# A nanobody against a YCII-related protein: mutations at a mixed polar and nonpolar site

This site asks a binder to cover nonpolar groups while accommodating charges of both signs close by. The target, a YCII-related domain-containing protein from Hyphomicrobiales, presents phenylalanine, methionine and proline side chains among acidic residues and arginines, on a surface made mostly of helix with some strand and loop. Burying the former is generally favorable, whereas burying the latter without a partner costs energy.

Target sequence: MAGNDGPRETTAPTIFHCRLIPPRPDFAFTLTEEERELMGRHADYLRGKLAEGTMILAGPVADPAGPWGLLILRVGSEAEARAVTDGDPVSNSGRGFRYEILPLISAIL

Starting nanobody (VHH): EVQLVESGGGLVQAGGSLRLSCVASGIGYDLHWRAWYRQPPGNERDWVATILSSTYAAADSVKGRFTVSRDNAKNTLYLQMNSLEPEDTATYYCWDLLGYIWGQGTLVTVSS

Modelled complex:
């Protein structure tokens, strides 16, 4: 059963944990009308990524320090993951949203 | 398709109670942010309360009188409104943050 534990030529990750950090810890509870409209465009963007298979799932995380958005992406590199998050309307809004991207070492799917 | 449907509105005398329901459809839907907003006649839509997981926050004007709860098995969010005042008269809307979806609203009228 140890037939696959040799070094691989590339072990580049294909699954990325992306954390969407809102502009403020209480964002989810204090949305302005403009922020609600922006979140609508964000949701449309993510639905597109889900439909094309780029994103496996997304959802808000109930962090006691303030909710944040989780995306799990399946792409071929960190550069591709960054391109996806940079394309998100929230990233281009100038409102202080940030993405932190980390690869998964392995995944059970 | 994701949908939100509010119900439970009606006419009630001041001091009375109503419970509003927001039924959501969609797999995994109760994992999303949901909120109650209200639009008084002739006014803009105001935030009432937001729930995420088991934690909720409410506007100062309704704190202590309104409570939010959910029934995950039914994909339903509730707004329990007690000690109603004429100023609570409004169309009440359910909102889903991730889906950017409003329900159609349910009218609450509080008479003196």
């Amino acid at each position: 059963m140890a037939g696959n534990d040799g070094p691989r030529e590339t072990t580049a990750p294909t699954i990325f944990h992306c954390r969407l950090i809102p502009p403020r810890p209480d964002f989810a509870f204090t949305l302005t009308e403009e922020e609600r409209e922006l979140m609508g465009r964000h949701a449309d963007y993510l639905r597109g990524k889900l439909a094309e298979g780029t994103m496996i799932l997304a959802g808000p995380v109930a962090d006691p320090a303030g909710p944040w958005g989780l995306l799990i992406l399946r792409v071929g590199s960190e550069a591709e993951a960054r391109a996806v998050t940079d394309g998100d309307p929230v990233s281009n809004s100038g409102r202080g949203f940030r993405y932190e991207i980390l690869p998964l070492i392995s995944a059970i799917l | 398709e994701v949908q939100l449907v509010e119900s439970g509105g009606g006419l009630v005398q001041a001091g009375g109670s109503l419970r509003l329901s927001c039924v959501a459809s969609g797999i995994g839907y109760d994992l999303h942010w949901r909120a109650w907003y209200r639009q008084p006649p002739g006014n803009e839509r105001d935030w009432v309360a937001t729930i995420l997981s088991s934690t909720y926050a409410a506007a100062d004007s309704v704190k202590g009188r309104f409570t939010v709860s959910r029934d995950n098995a039914k994909n339903t969010l509730y707004l329990q409104m007690n000690s109603l005042e004429p100023e609570d008269t409004a169309t009440y809307y359910c909102w889903d943050l991730l889906g950017y979806i409003w329900g159609q609203g349910t009218l609450v009228t509080v008479s003196s």

All structures and binding effects described here were computed, and none was measured experimentally. Residues are numbered sequentially along each chain, without an antibody numbering scheme.

In the starting model, the binder's CDR1 residue W33 lay against target A28 and P60. In CDR2, T50 and A57 met target F29, and L52 met P60 and P67. CDR3 placed L97 on target M39, L98 on P60 and Y100 on G40, while binder Y37, W95 and W102 gathered around target R36. Each mutant was made from the baseline, the best design up to that point, and compared with it. All mutations are in the binder.

## 1. S53E + L98F

Combining S53E in CDR2 with L98F in CDR3 decreased predicted affinity. Binder S53 had only grazed target A62, and L98 had rested on target P60. The mutant could not be placed reliably on the target, so its contacts are unknown. Either the new charge or the bulkier ring could have been responsible, and the starting design remained the baseline.

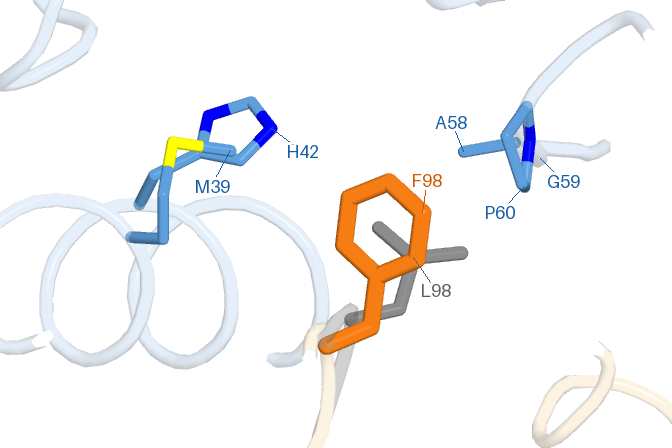
L98F is shown near target M39, H42 and P60, with the old side chain in gray, the new one in orange and target residues in blue. Only one of the repeated predictions is pictured each time, with dashes for its possible hydrogen bonds; some don't hold up in repeat predictions, and the text doesn't count them.

## 2. L31S + A57R

Predicted affinity increased with L31S in CDR1 and A57R in CDR2. Binder position 31 made no persistent target contact as either leucine or serine. At position 57, arginine kept the contact that alanine had made with target F29 and added a salt bridge to target D26. Its long aliphatic stem and charged tip suit an aromatic ring with an acid nearby. That is a plausible source of the gain, although the mutations were not separated. Both were carried forward.

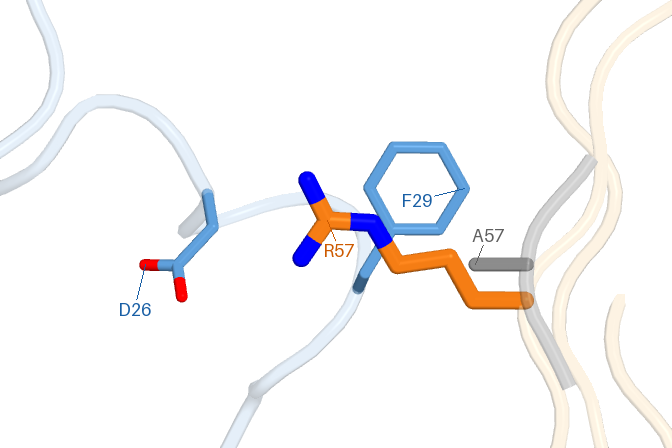
A57R is shown with target D26 and F29.

## 3. R57F

R57F caused a large decrease in predicted affinity. The binder's arginine had engaged both D26 and F29 on the target, and with phenylalanine no dependable binding arrangement emerged. An aromatic ring might seem a natural partner for F29, but it cannot pair with an aspartate. Since alanine had allowed a defined complex without that salt bridge, the ring's shape may also have been a problem. R57 was retained.

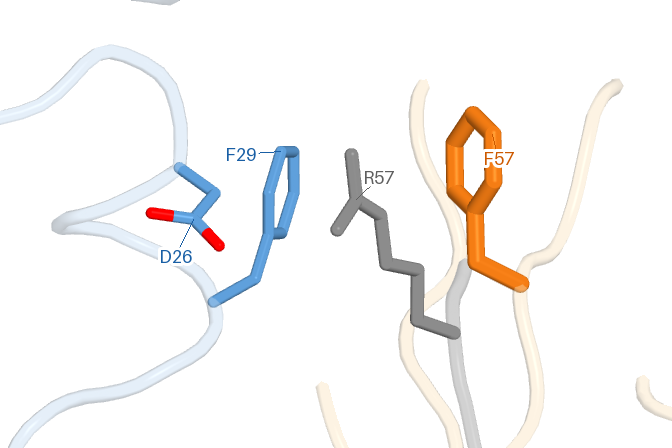
R57F is shown beside target D26 and F29.

## 4. W33R

Predicted affinity fell sharply with W33R in CDR1. In the baseline, the binder's tryptophan lay against target A28 and P60 and hydrogen-bonded to the A28 backbone. The mutant's position on the target was uncertain. Arginine can also donate hydrogen bonds, but a flexible, charged chain is probably a poor substitute for a broad ring in these nonpolar surroundings. The mutation was dropped.

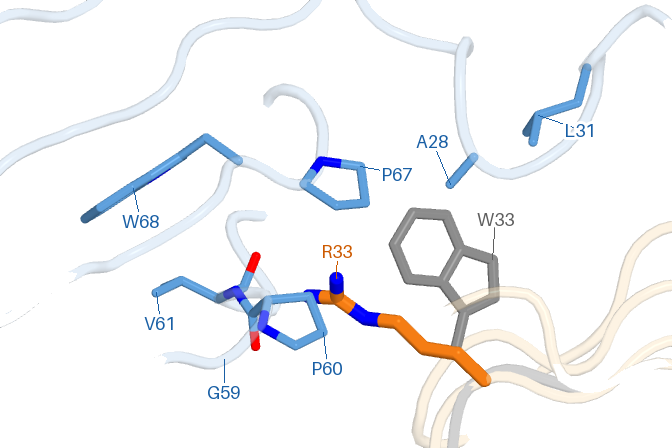
W33R, with the mutant laid onto the earlier design's pose, is shown among target residues including A28, L31, P60 and P67.

## 5. Y56S

Y56S in CDR2 left predicted affinity essentially unchanged. Tyrosine and serine both made only glancing contact with target F29, suggesting that the ring contributed little. Elsewhere, binder T55 settled against F29, and binder W33 lost its hydrogen bond to the target A28 backbone. These shifts were either minor or offset each other, and the baseline kept Y56.

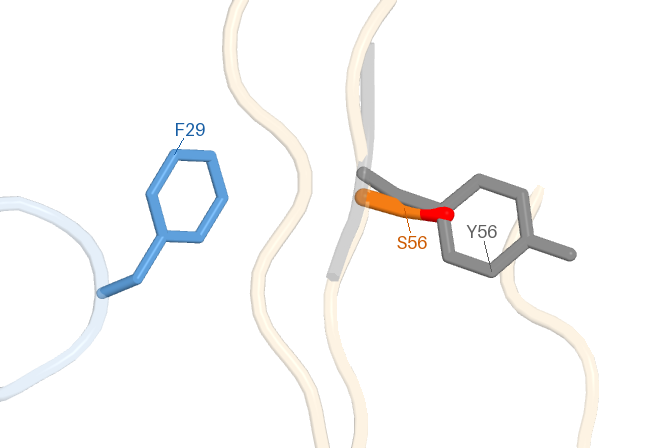
Y56S is shown next to target F29.

## 6. L98E

The CDR3 mutation L98E decreased predicted affinity. Binder L98 had rested on target P60 while its backbone hydrogen-bonded to target R47. Glutamate still reached P60, but the hydrogen bond disappeared and no salt bridge to R47 replaced it. A likely cost was holding an unpaired carboxylate against a nonpolar proline ring. Leucine stayed.

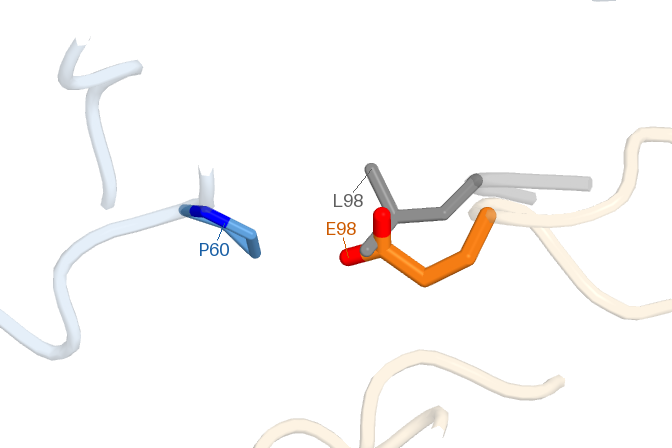
L98E is shown against target P60.

## 7. R57L + Y100E

Pairing R57L in CDR2 with Y100E in CDR3 lowered predicted affinity. Binder R57 had contacted target D26 and F29, and Y100 had covered target G40, but the mutant gave no trustworthy model of the complex. Leucine could not supply the salt bridge, and glutamate may have brought negative charge too near target D44. The effects could not be separated, and neither mutation was kept.

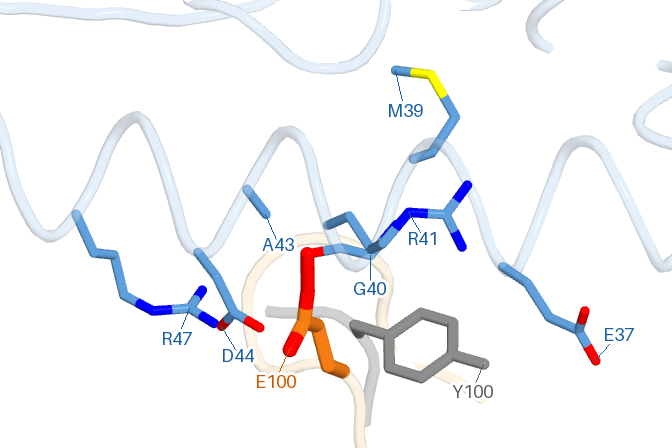
Y100E is shown with nearby target residues, including G40, R41, D44 and R47.

## 8. L98P + G99N

With L98P + G99N in CDR3, predicted affinity held about level. Proline preserved the nonpolar contact with target P60. The backbone hydrogen bond to target R47 moved from binder position 98 to 99, where glycine had made only a marginal contact. Binder L97 also shifted from target M39 to target L31. The loop appeared to trade its contacts for roughly equivalent ones, and the baseline stood.

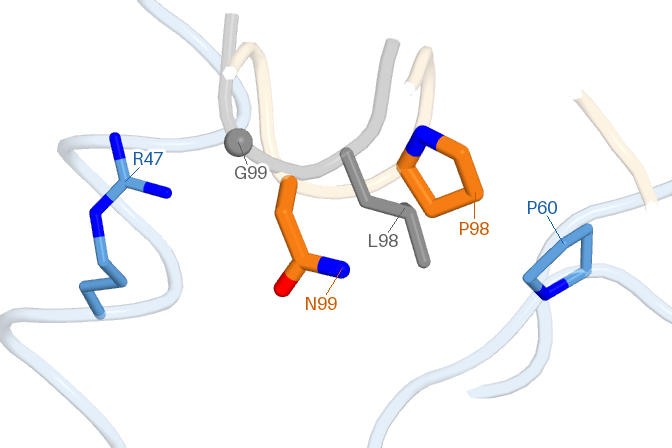
L98P and G99N are shown with target R47 and P60.

## 9. T50V + L52V

A decrease in predicted affinity followed T50V + L52V in CDR2. Binder V50 met target F29 much as the similarly sized threonine had. L52 had spanned target F29 and P67, whereas the shorter V52 made no lasting target contact. Binder L97 also lost touch with target M39. Lost reach at position 52 is the most apparent explanation, though it was not tested alone. Both mutations were discarded.

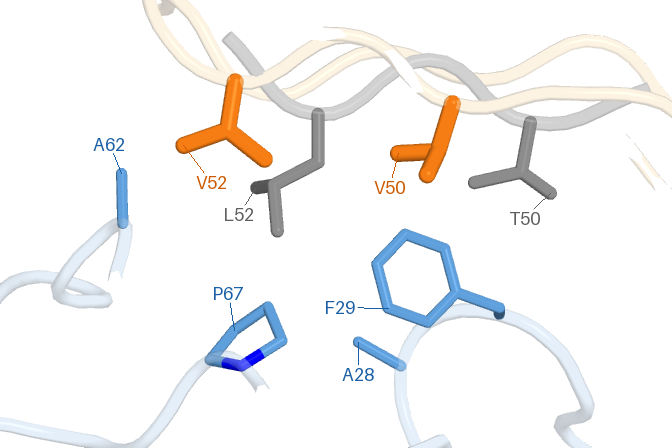
L52V and T50V are shown near target A28, F29, A62 and P67.

## 10. R57G + L97D

R57G in CDR2 together with L97D in CDR3 decreased predicted affinity greatly. Glycine removed the side chain that had engaged target D26 and F29, and aspartate put a charge where leucine had met target M39. No reliable complex was obtained. Either change could have disrupted the interface, and the baseline kept R57 and L97.

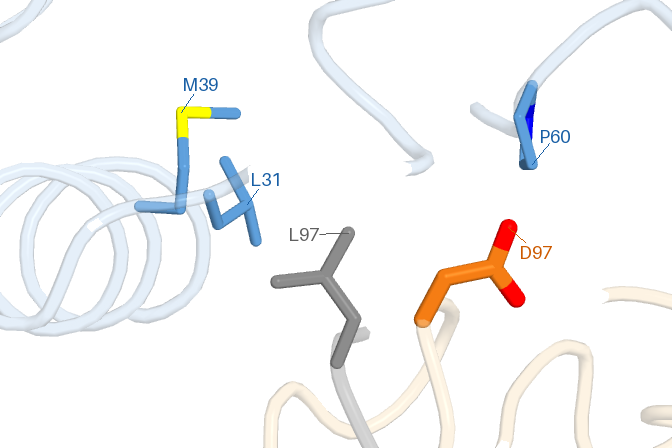
L97D is shown with target L31, M39 and P60.

## 11. R34M

R34M in CDR1 increased predicted affinity. Neither arginine nor methionine made sustained contact with the target. Neighboring binder W33 gained contact with target M39, while binder L97 lost it and the L98 backbone lost its hydrogen bond to target R47. These exchanges do not clearly explain the gain, which may have come indirectly through loop conformation or the removal of a charge. The mutant became the baseline.

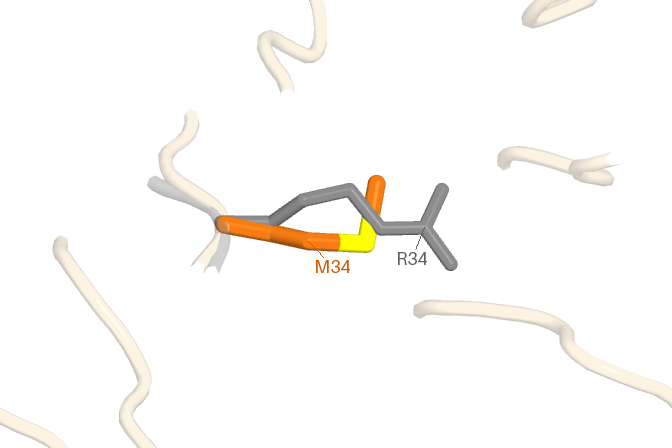
R34M is shown with no target residue close enough to be drawn.

## 12. Y100L

Predicted affinity decreased with Y100L in CDR3. Leucine kept tyrosine's contact with target G40 and also reached target A43, so the added contact did not translate into a benefit. One possible reason is that a purely nonpolar side chain offers nothing to the polar groups along this stretch of helix. Y100 remained in the baseline.

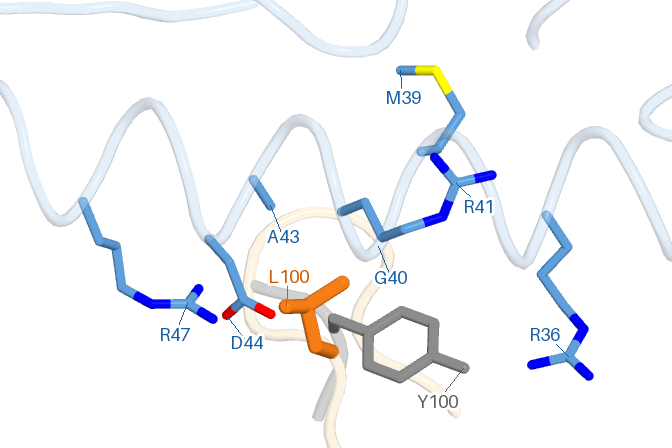
Y100L is shown along the target helix that carries G40, A43, D44 and R47.

## 13. T55Q + Y100T

T55Q in CDR2 plus Y100T in CDR3 raised predicted affinity. Binder position 55 only brushed target F29, before and after. T100 kept the contact with target G40 and added one with D44, and the backbone hydrogen bond to target R47 passed from binder G99 to L98. A small polar side chain may fit beside D44 better than tyrosine did, but a contribution from Q55 cannot be excluded. Both mutations were adopted.

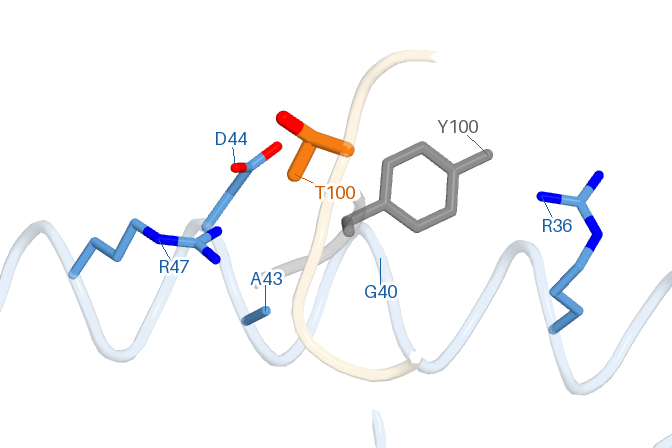
Y100T is shown with target R36, G40, A43, D44 and R47.

## 14. W33F

W33F in CDR1 brought a steep decrease in predicted affinity. The binder's tryptophan had contacted target A28 and M39 and hydrogen-bonded to the A28 backbone. Phenylalanine lay against A28 and P60, with binder L97 taking over M39, and it had no donor for the hydrogen bond. Mutant 5 had lost that bond with no net penalty, so the smaller ring surface probably mattered as well. Tryptophan was kept.

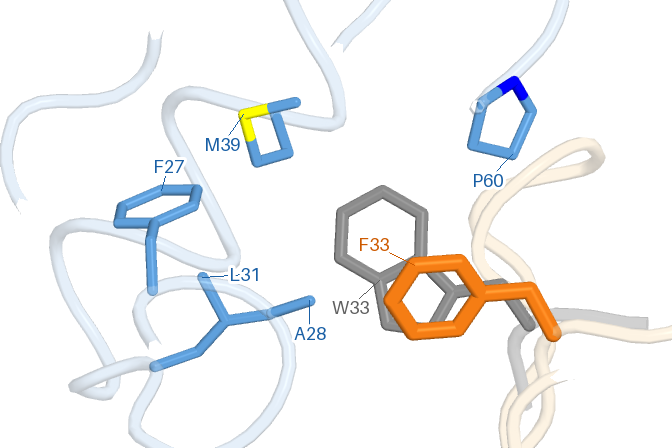
W33F is shown among target F27, A28, L31, M39 and P60.

## 15. R57Y

With R57Y in CDR2, predicted affinity dropped steeply. The binder's contacts with target D26 and F29 gave way to a complex too uncertain to interpret. Tyrosine could in principle hydrogen-bond to D26, yet it failed to replace arginine, as phenylalanine had. This suggests that positive charge on a flexible chain suits the position better than a rigid ring. The baseline was unchanged.

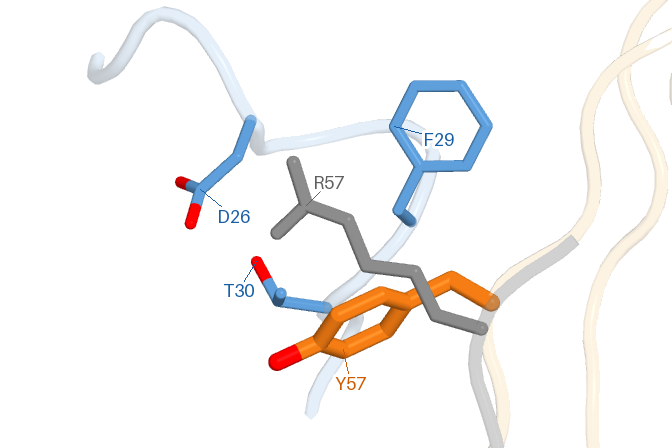
R57Y is shown near target D26, F29 and T30.

## 16. T100N

The CDR3 mutation T100N increased predicted affinity. Asparagine retained threonine's contacts with target G40 and D44 and added hydrogen bonds to the G40 backbone and to D44. Its amide seems well matched to a helix face where glycine leaves the backbone accessible beside an acid. Elsewhere, binder framework R45 formed a salt bridge with target E33, and binder L97 regained target M39. Binder W33 moved from M39 to P60 and lost its hydrogen bond to A28. The gain may therefore reflect wider adjustments too. N100 was carried forward.

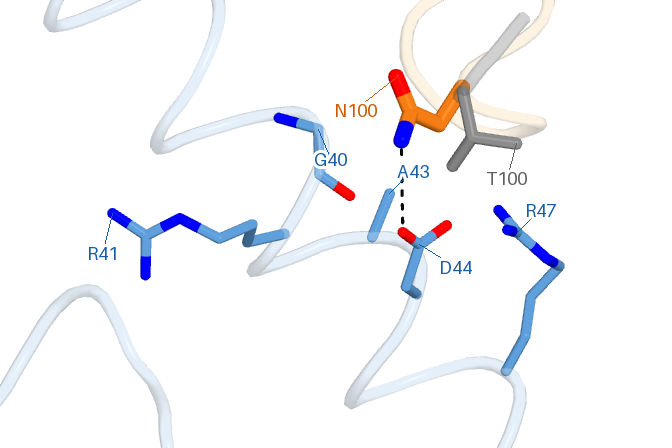
T100N is shown with target G40, R41, A43, D44 and R47.

## The resulting design

Mutant 16 was the best design overall, carrying L31S + R34M + T55Q + A57R + Y100N. Its predicted affinity was much higher than that of the starting nanobody, and its interface was modelled with confidence.

Final sequence: EVQLVESGGGLVQAGGSLRLSCVASGIGYDSHWMAWYRQPPGNERDWVATILSSQYRAADSVKGRFTVSRDNAKNTLYLQMNSLEPEDTATYYCWDLLGNIWGQGTLVTVSS

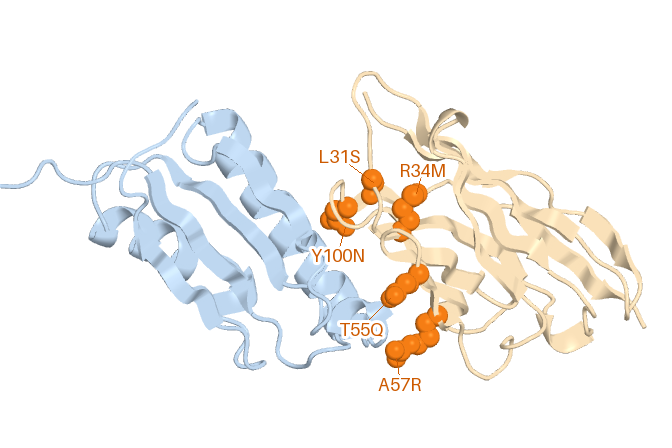
The whole final complex is shown with the target in pale blue, the binder in pale orange and the side chains that differ from the start as orange spheres.

## What this target wants from a binder

The predictions favored tryptophan at binder position 33, over target A28 and P60, and arginine at 57, pairing with target D26 while lying against F29. At binder position 100 they favored a compact polar side chain, best of all asparagine, which hydrogen-bonded to target G40 and D44.

They also favored keeping nonpolar side chains at binder 52, 97 and 98, facing target F29 and P67, M39, and P60 respectively, although the evidence for 52 and 97 came only from paired mutations. The CDR3 backbone at 98 and 99 served target R47. Binder Y37, W95 and W102 surrounded target R36 but were never varied. Nor was binder R45, which paired with target E33 while sitting close to the like charge of R36. Away from the contacts, methionine was preferred to arginine at binder 34.

The predictions argued against a smaller ring or arginine at binder 33, aromatic residues at 57, glutamate at 98 and leucine at 100. With less certainty, they also disfavored shortening 52 and placing acids at 97 or 100.